A binder for this site on HigA, the antitoxin to HigB from Pseudomonadota, had to meet two kinds of surface at once. One was helical, mixing the greasy side chains of isoleucine, tryptophan and tyrosine with a charged aspartate and arginine. The other was an N-terminal loop offering methionines, histidines and exposed backbone. Covering the nonpolar groups without stranding the polar ones was the chemical problem.

The target sequence was: MHMHNPAHPGEILAGWLADLGTSITAFAAHIGLSRVLVSRILHAKAGITADTDLRLSDALGTTPGYWLRIQGQYDLWQASQNDRPVIERLAA

The starting design, a helical minibinder of 83 residues, was: SAEEQRKVESAAKPIVQFYYVVMQEEGISLEEALRRVKEILENPELARELASKLKQERLSLSIRKRALELAIEQLKEQIRLAQ

The two are predicted to dock like this:
Amino acid sequence: MHMHNPAHPGEILAGWLADLGTSITAFAAHIGLSRVLVSRILHAKAGITADTDLRLSDALGTTPGYWLRIQGQYDLWQASQNDRPVIERLAA
Amino acid sequence: SAEEQRKVESAAKPIVQFYYVVMQEEGISLEEALRRVKEILENPELARELASKLKQERLSLSIRKRALELAIEQLKEQIRLAQ
Repeated sequence: MHMHNPAHPGEILAGWLADLGTSITAFAAHIGLSRVLVSRILHAKAGITADTDLRLSDALGTTPGYWLRIQGQYDLWQASQNDRPVIERLAA
Repeated sequence: SAEEQRKVESAAKPIVQFYYVVMQEEGISLEEALRRVKEILENPELARELASKLKQERLSLSIRKRALELAIEQLKEQIRLAQ
């Protein structure tokens, strides 16, 4: 079962940073990523990779994989909205 | 107000997403997730613990309560859509 119409993980992360009172620049420096990459994630222009998830886990105290799971739900929903041909179950 | 409603909507999203992660990690159903959020709405200590986990402590208690109520409605909708 997957979530219908989930938010991009960057939107969730943006809310966290706003509530912590941390600027994009300061947060990016803190986790050792470029401001450009962090900005793209926060604006839903880039996804969260496994490396980024682990950096967020260290910084925010989330379980490793937390953000990656959110990314996966988003990607699954986006892909489910696209047409694809009928693919039959593979015979055992 | 419109500003408060936007804050409520923004705060509800991480609550719903948090429980989807819990569902994956603990293997609980969407119905069980809904039951837990309802319990949190009625228990101020649990609500404070969730706000701490989601970095929502700077939001007013009123906004946090309204966000839990909205999250409950959104989880109910997810249950309906999954049928």

Every structure and outcome here came from computation, and none was measured in an assay. Each step made a pair of substitutions in the best binder so far, the incumbent, so neither member of a pair could be judged alone.

The first step changed Val21 to Tyr and Leu81 to Ile. Val21, in the binder's first helix, lay against the target's Tyr66 and Arg69, while Leu81, in the fourth helix, rested on its His4. The pair probably impaired binding severely. The variant could not be placed reliably on the target, so any reason was a guess, but a tyrosine ring may have needed more room than the valine's site offered.

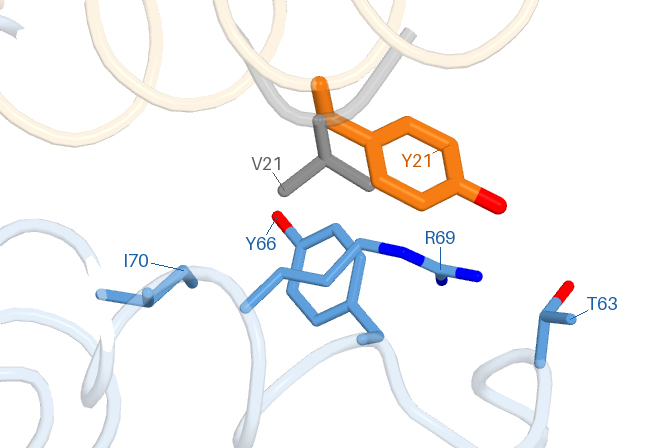
Val21 to Tyr near the target's Thr63, Tyr66, Arg69 and Ile70, with the old side chain gray, the new one orange and target residues blue. Dashes in these pictures mark polar contacts in a single prediction; the text follows the consensus of the predictions, so the two can differ.

The next step combined Leu81 to Ile with Ala82 to Lys, at neighboring positions that touched the target's His4 and Met1, respectively. Predicted engagement of the target waned, and no dependable pose emerged. Isoleucine branches close to the backbone and suits a helix less well than leucine, while lysine brought a charge toward a nonpolar methionine. Either could have been the cost.

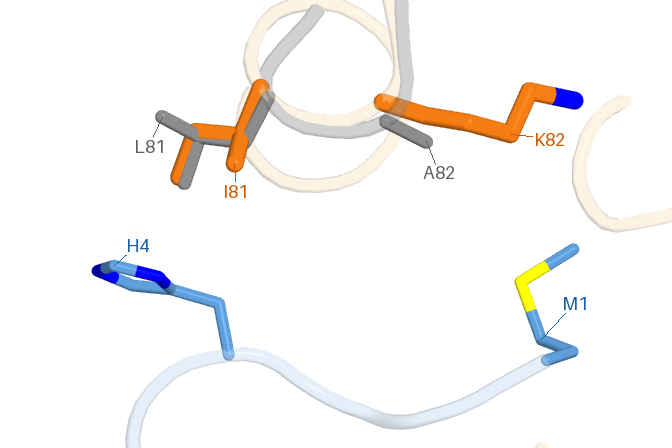
Leu81 to Ile and Ala82 to Lys, with the target's Met1 and His4.

Tyr20 to Leu and Glu25 to Leu both altered the first helix. Tyr20 lay on the target's Met3, and Glu25 packed against its Arg69 and formed a salt bridge with it. The prediction placed this variant below the incumbent, and its position on the target was uncertain. Leucine could neither pair with arginine's charge nor offer methionine an aromatic face, two plausible losses.

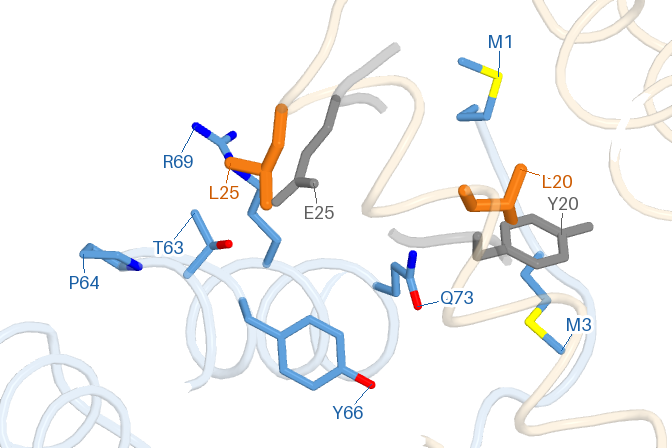
Glu25 to Leu and Tyr20 to Leu, with the target's Met1, Met3, Thr63, Tyr66 and Arg69 among the residues drawn.

Gln17 to Asn came with Ala82 to Val. Gln17, in the first helix, reached both Met3 and Ile70 of the target, and Ala82 sat against its Met1. Carrying these, the binder was expected to attach far less firmly. No trustworthy complex was obtained. Asparagine, one carbon shorter, may have failed to span the loop and helical parts of the site, and valine may have been awkward where alanine had fitted.

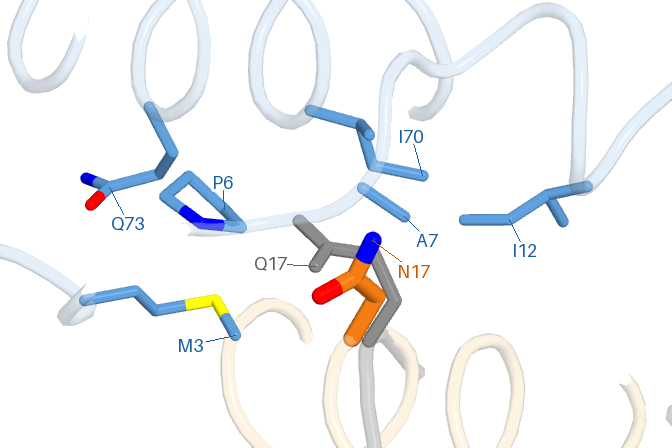
Gln17 to Asn, with the target's Met3, Pro6, Ala7, Ile12, Ile70 and Gln73.

Another step changed Leu54 to Val, in the third helix, and Glu57 to Ser, in the following loop. Leu54 only grazed the target's Trp16 and Tyr66, and Glu57 had no lasting contact. The computed effect on binding was strongly favorable, and the variant became the incumbent. The backbone of Val54 now hydrogen bonded to the target's Trp16, and that of Ser57 to its Asp19. Smaller side chains may have let this segment settle closer, and removing glutamate may have eased repulsion from the aspartate.

The first helix changed partners too. Lys13 gave up a salt bridge with the target's Glu11, hydrogen bonding instead to the backbone of its Asn5 and packing on its Ala7. The binder's Gln17 left Ile70 and gained Pro6.

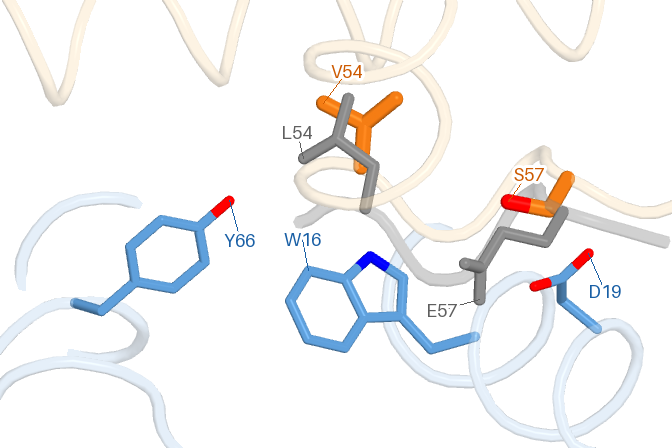
Leu54 to Val and Glu57 to Ser, with the target's Trp16, Asp19 and Tyr66.

On this new background, Pro14 to Leu was paired with Lys55 to Leu. Pro14, in the first helix, touched the target's Ile12, and Lys55, in the loop, lay across its Trp16 and Asp19. Judged against the incumbent, the pair conferred greatly diminished predicted binding. With no credible pose to inspect, one could only suspect that leucine crowded Ile12 or made a poor neighbor for the charged Asp19.

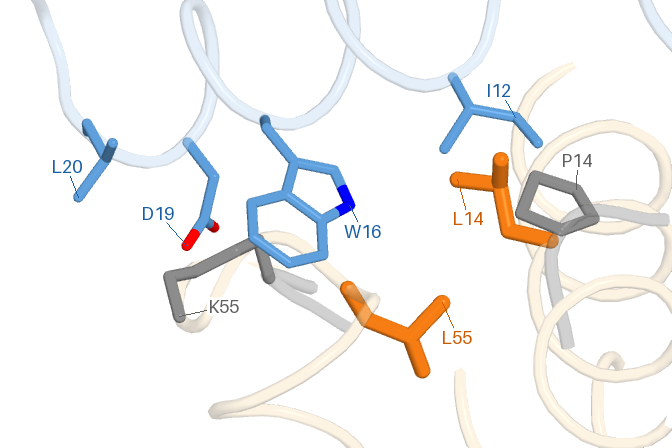
Lys55 to Leu and Pro14 to Leu, laid onto the incumbent's pose beside the target's Ile12, Trp16, Asp19 and Leu20.

Val54 to Ile and Lys55 to Ile changed the residue whose backbone bonded to the target's Trp16 and the one that packed on its Trp16 and Asp19. Together they probably weakened binding a great deal. The modelled placement was again unreliable. Adjacent isoleucines restrict the shapes a backbone can adopt, which may have mattered where the helix turned into the loop.

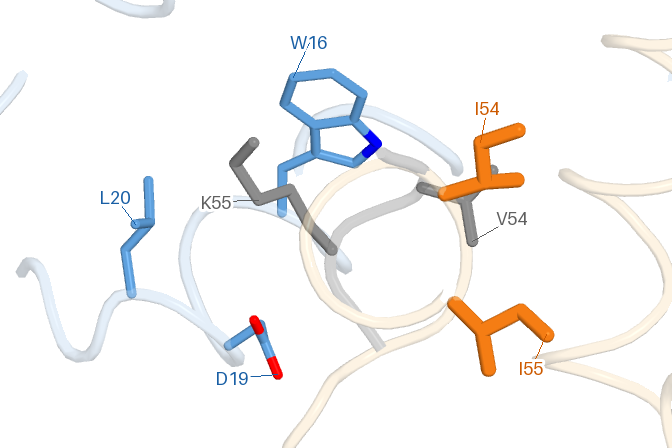
Lys55 to Ile and Val54 to Ile, laid onto the incumbent's pose beside the target's Trp16, Asp19 and Leu20.

Val54 to Phe was then tried with Leu81 to Ile, at the positions meeting the target's Trp16 and His4. Modelled engagement fell sharply. Ile81 still rested on His4, and Phe54 packed on Trp16 but lacked the backbone hydrogen bond. The binder's Lys13 returned to the target's Glu11, leaving Asn5 and Ala7, and its Gln17 lost Pro6. The larger ring may have shifted the binder back toward its starting arrangement.

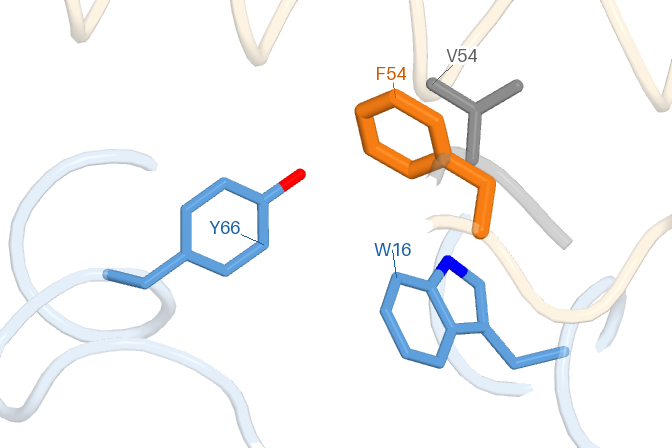
Val54 to Phe, with the target's Trp16 and Tyr66.

Phe18 to Met and Glu25 to Asn returned to the first helix. Phe18 packed against the target's Tyr66, while Glu25 paired with its Arg69 and hydrogen bonded to its Thr63. The calculation put the variant far below the incumbent and settled on no convincing pose. Losing a contact between aromatic rings could have hurt, as could replacing an acid with a shorter, neutral amide.

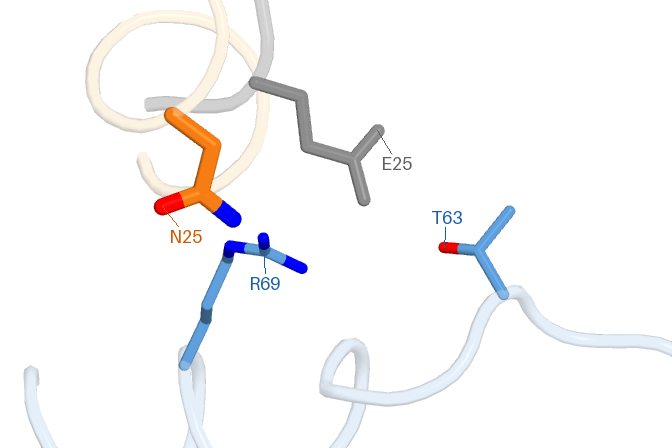
Glu25 to Asn, laid onto the incumbent's pose beside the target's Thr63 and Arg69.

Pro14 to Ala and Lys55 to Gly revisited the residue on the target's Ile12 and the one across its Trp16 and Asp19. With these substitutions, the binder was predicted to attach more firmly, and it took over as incumbent. Ala14 kept the contact with Ile12. Gly55 only brushed the target's Gly15, Trp16 and Asp19, but the backbone of neighboring Gln56 gained a hydrogen bond to Asp19. Some contacts disappeared, including those of the binder's Gln17 with Ile12, Val21 with Ile70 and Glu25 with Thr63. Glycine's flexibility may have helped the loop wrap around the aspartate, and alanine may have steadied the helix by restoring the backbone NH that proline lacks.

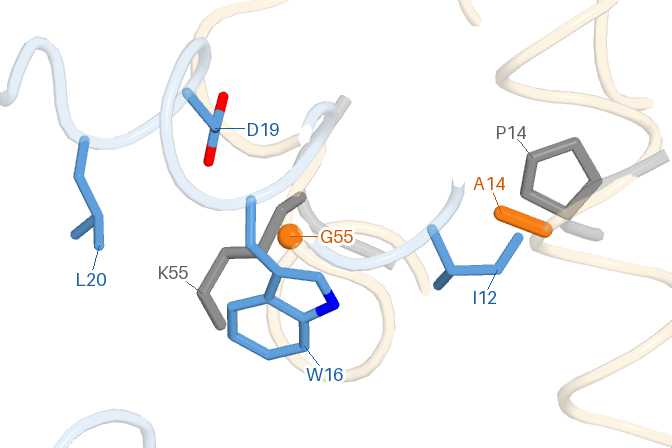
Lys55 to Gly and Pro14 to Ala, with the target's Ile12, Trp16, Asp19 and Leu20.

Ser62 to Glu and Gln78 to Glu both lay in the fourth helix. Ser62 had no steady partner, whereas Gln78 packed on the target's Met3 and His4 and hydrogen bonded to the His4 backbone. The predicted effect on binding was about neutral, so the incumbent stayed. Glu62 also found no partner, and Glu78, much like glutamine in shape, kept the old contacts and added a hydrogen bond to His4. New bonds formed from the binder's Glu25 to Thr63 and Ser57 to Asp19, while Arg58 lost its bond to the Asp19 backbone. Extra hydrogen bonds evidently did not guarantee a better prediction.

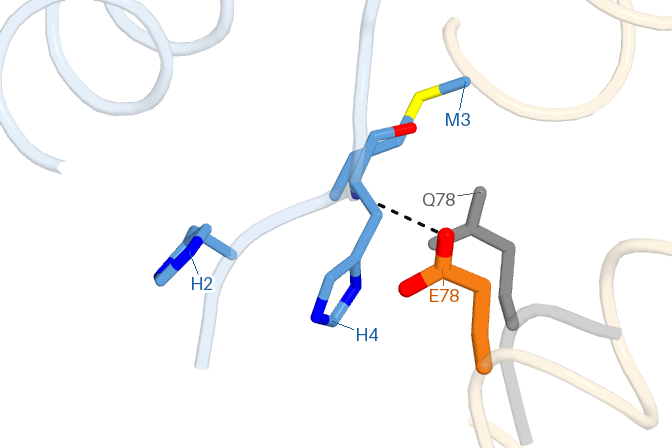
Gln78 to Glu, with the target's His2, Met3 and His4.

Glu25 to His and Gly55 to Leu replaced the salt bridge partner of the target's Arg69 and the glycine skimming its Gly15, Trp16 and Asp19. Relative to the incumbent, they gave much poorer computed binding, with no reliable pose. Histidine could not supply the negative charge, and leucine may have denied the loop the shape that glycine allowed.

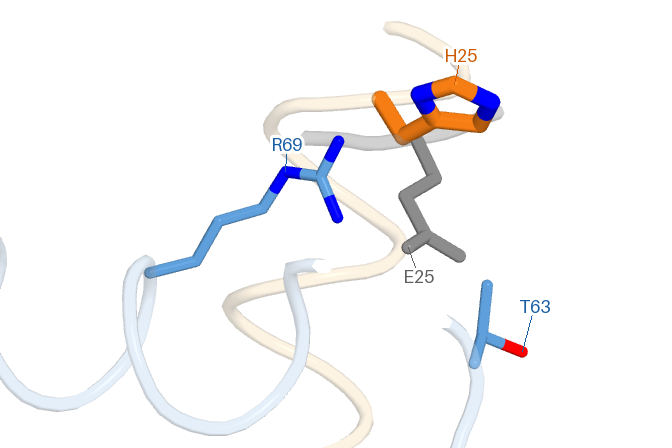
Glu25 to His, with the target's Thr63 and Arg69.

Val54 to Phe was next combined with Ala82 to Val. In this incumbent, Val54 made only glancing contact with the target's Trp16, and Ala82 packed on its Met1. The pair probably harmed binding badly. Phe54 hardly touched Trp16, and Val82 only grazed Met1 and His4, so the added bulk bought no packing. The binder's Lys13 again traded Asn5 for Glu11, and Gln17 gained Ile12 but lost Pro6 and its bond to the Ala7 backbone, suggesting a looser hold on the target's N-terminal loop.

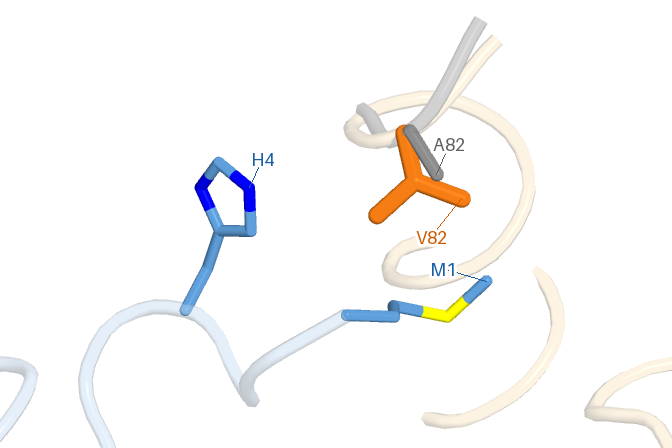
Ala82 to Val, with the target's Met1 and His4.

Leu30 to Met was accompanied by Lys53 to Tyr. Leu30, in the second helix, packed on the target's Met1, and Lys53, in the third, scarcely reached its Trp16. Predicted engagement dropped steeply. Both new residues touched their partners much as the old ones had, so local contacts did not explain the drop. Farther away, the binder's Lys13 once more swapped Asn5 for Glu11, and Gln17 no longer packed on Pro6 or Ala7.

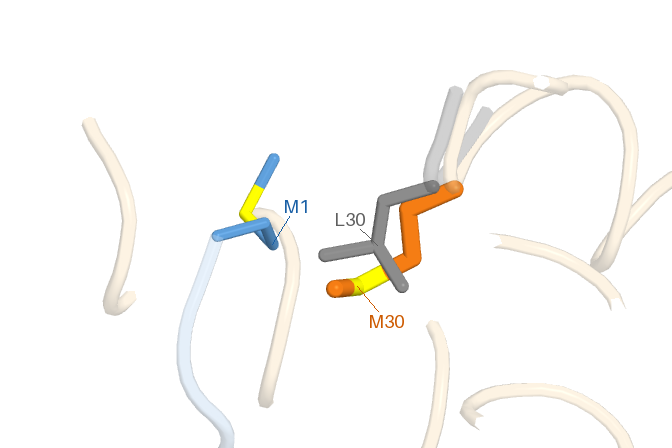
Leu30 to Met, with the target's Met1.

Lys53 to Val and Leu81 to Tyr altered a residue at the fringe of the target's Trp16 and one resting on its His4. The model ranked this variant below the incumbent. Val53 remained marginal and Tyr81 still packed on His4, but the binder's Tyr20 lost the target's His2, and the Gln56 backbone lost Asp19. A small shift of the whole binder might have accounted for such distant losses.

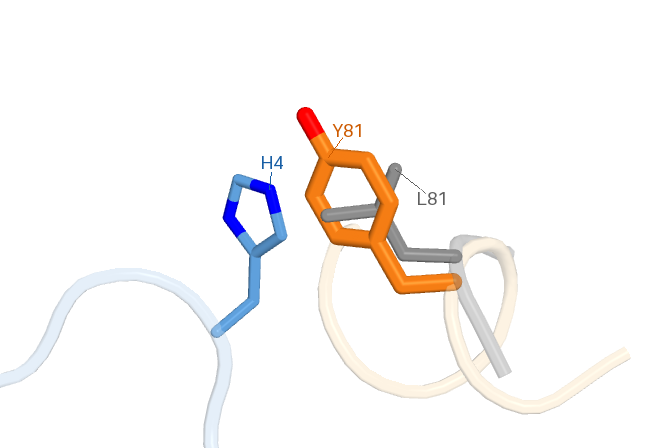
Leu81 to Tyr, with the target's His4.

Gln24 to Tyr and Val54 to Tyr changed a first-helix residue packed on the target's Arg69 and the valine beside its Trp16. Bearing both, the binder was expected to hold less firmly. Tyr24 still lay on Arg69, and Tyr54 barely met Trp16. The binder's Lys13, Tyr20 and Ala82 lost their links to the target's Asn5, His2 and Met1, respectively, perhaps because the added rings nudged the binder away from that loop.

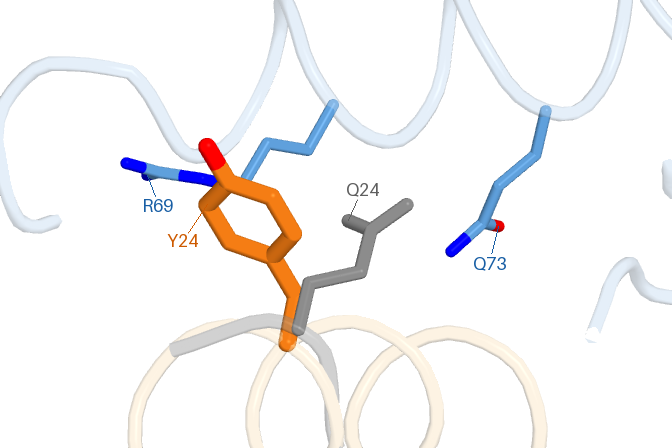
Gln24 to Tyr, with the target's Arg69 and Gln73.

The best design overall therefore carried Leu54 to Val, Glu57 to Ser, Pro14 to Ala and Lys55 to Gly. Its predicted binding was far better than that of the starting design, and its interface was modelled with confidence.

Its sequence was: SAEEQRKVESAAKAIVQFYYVVMQEEGISLEEALRRVKEILENPELARELASKVGQSRLSLSIRKRALELAIEQLKEQIRLAQ

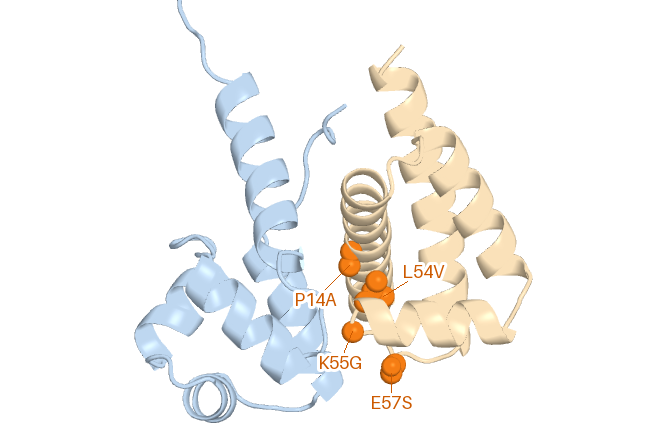
The final complex, with the target pale blue, the binder pale orange and the side chains that differ from the start as orange spheres.

The predictions favored a binder that gripped three parts of HigA. At the target's N-terminal loop, long polar Lys13, Gln17 and Gln78 hydrogen bonded to exposed backbone, with glutamate tolerated at 78, while Val16, Tyr20, Leu30, Leu81 and a small Ala82 packed against the stretch from Met1 to His4. On the target's helices, a small Ala14 met Ile12, aromatic Phe18 and compact Val21 met Tyr66, and Gln24 and acidic Glu25 met Arg69. Around the target's Trp16 and Asp19, the preference was for small residues at 54, 55 and 57, with the backbone of binder residues 56 to 58 bonding to the aspartate.

Although every substitution was tested in a pair, recurring patterns argued against aromatic bulk at 54, leucine or isoleucine at 55, losing the acid at 25, replacing Leu81 and enlarging Ala82. Variants in which Lys13 left the target's Asn5 also had weaker predicted binding, even when a salt bridge took the place of that bond. Overall, the predictions favored a close fit and backbone hydrogen bonds over added hydrophobic bulk.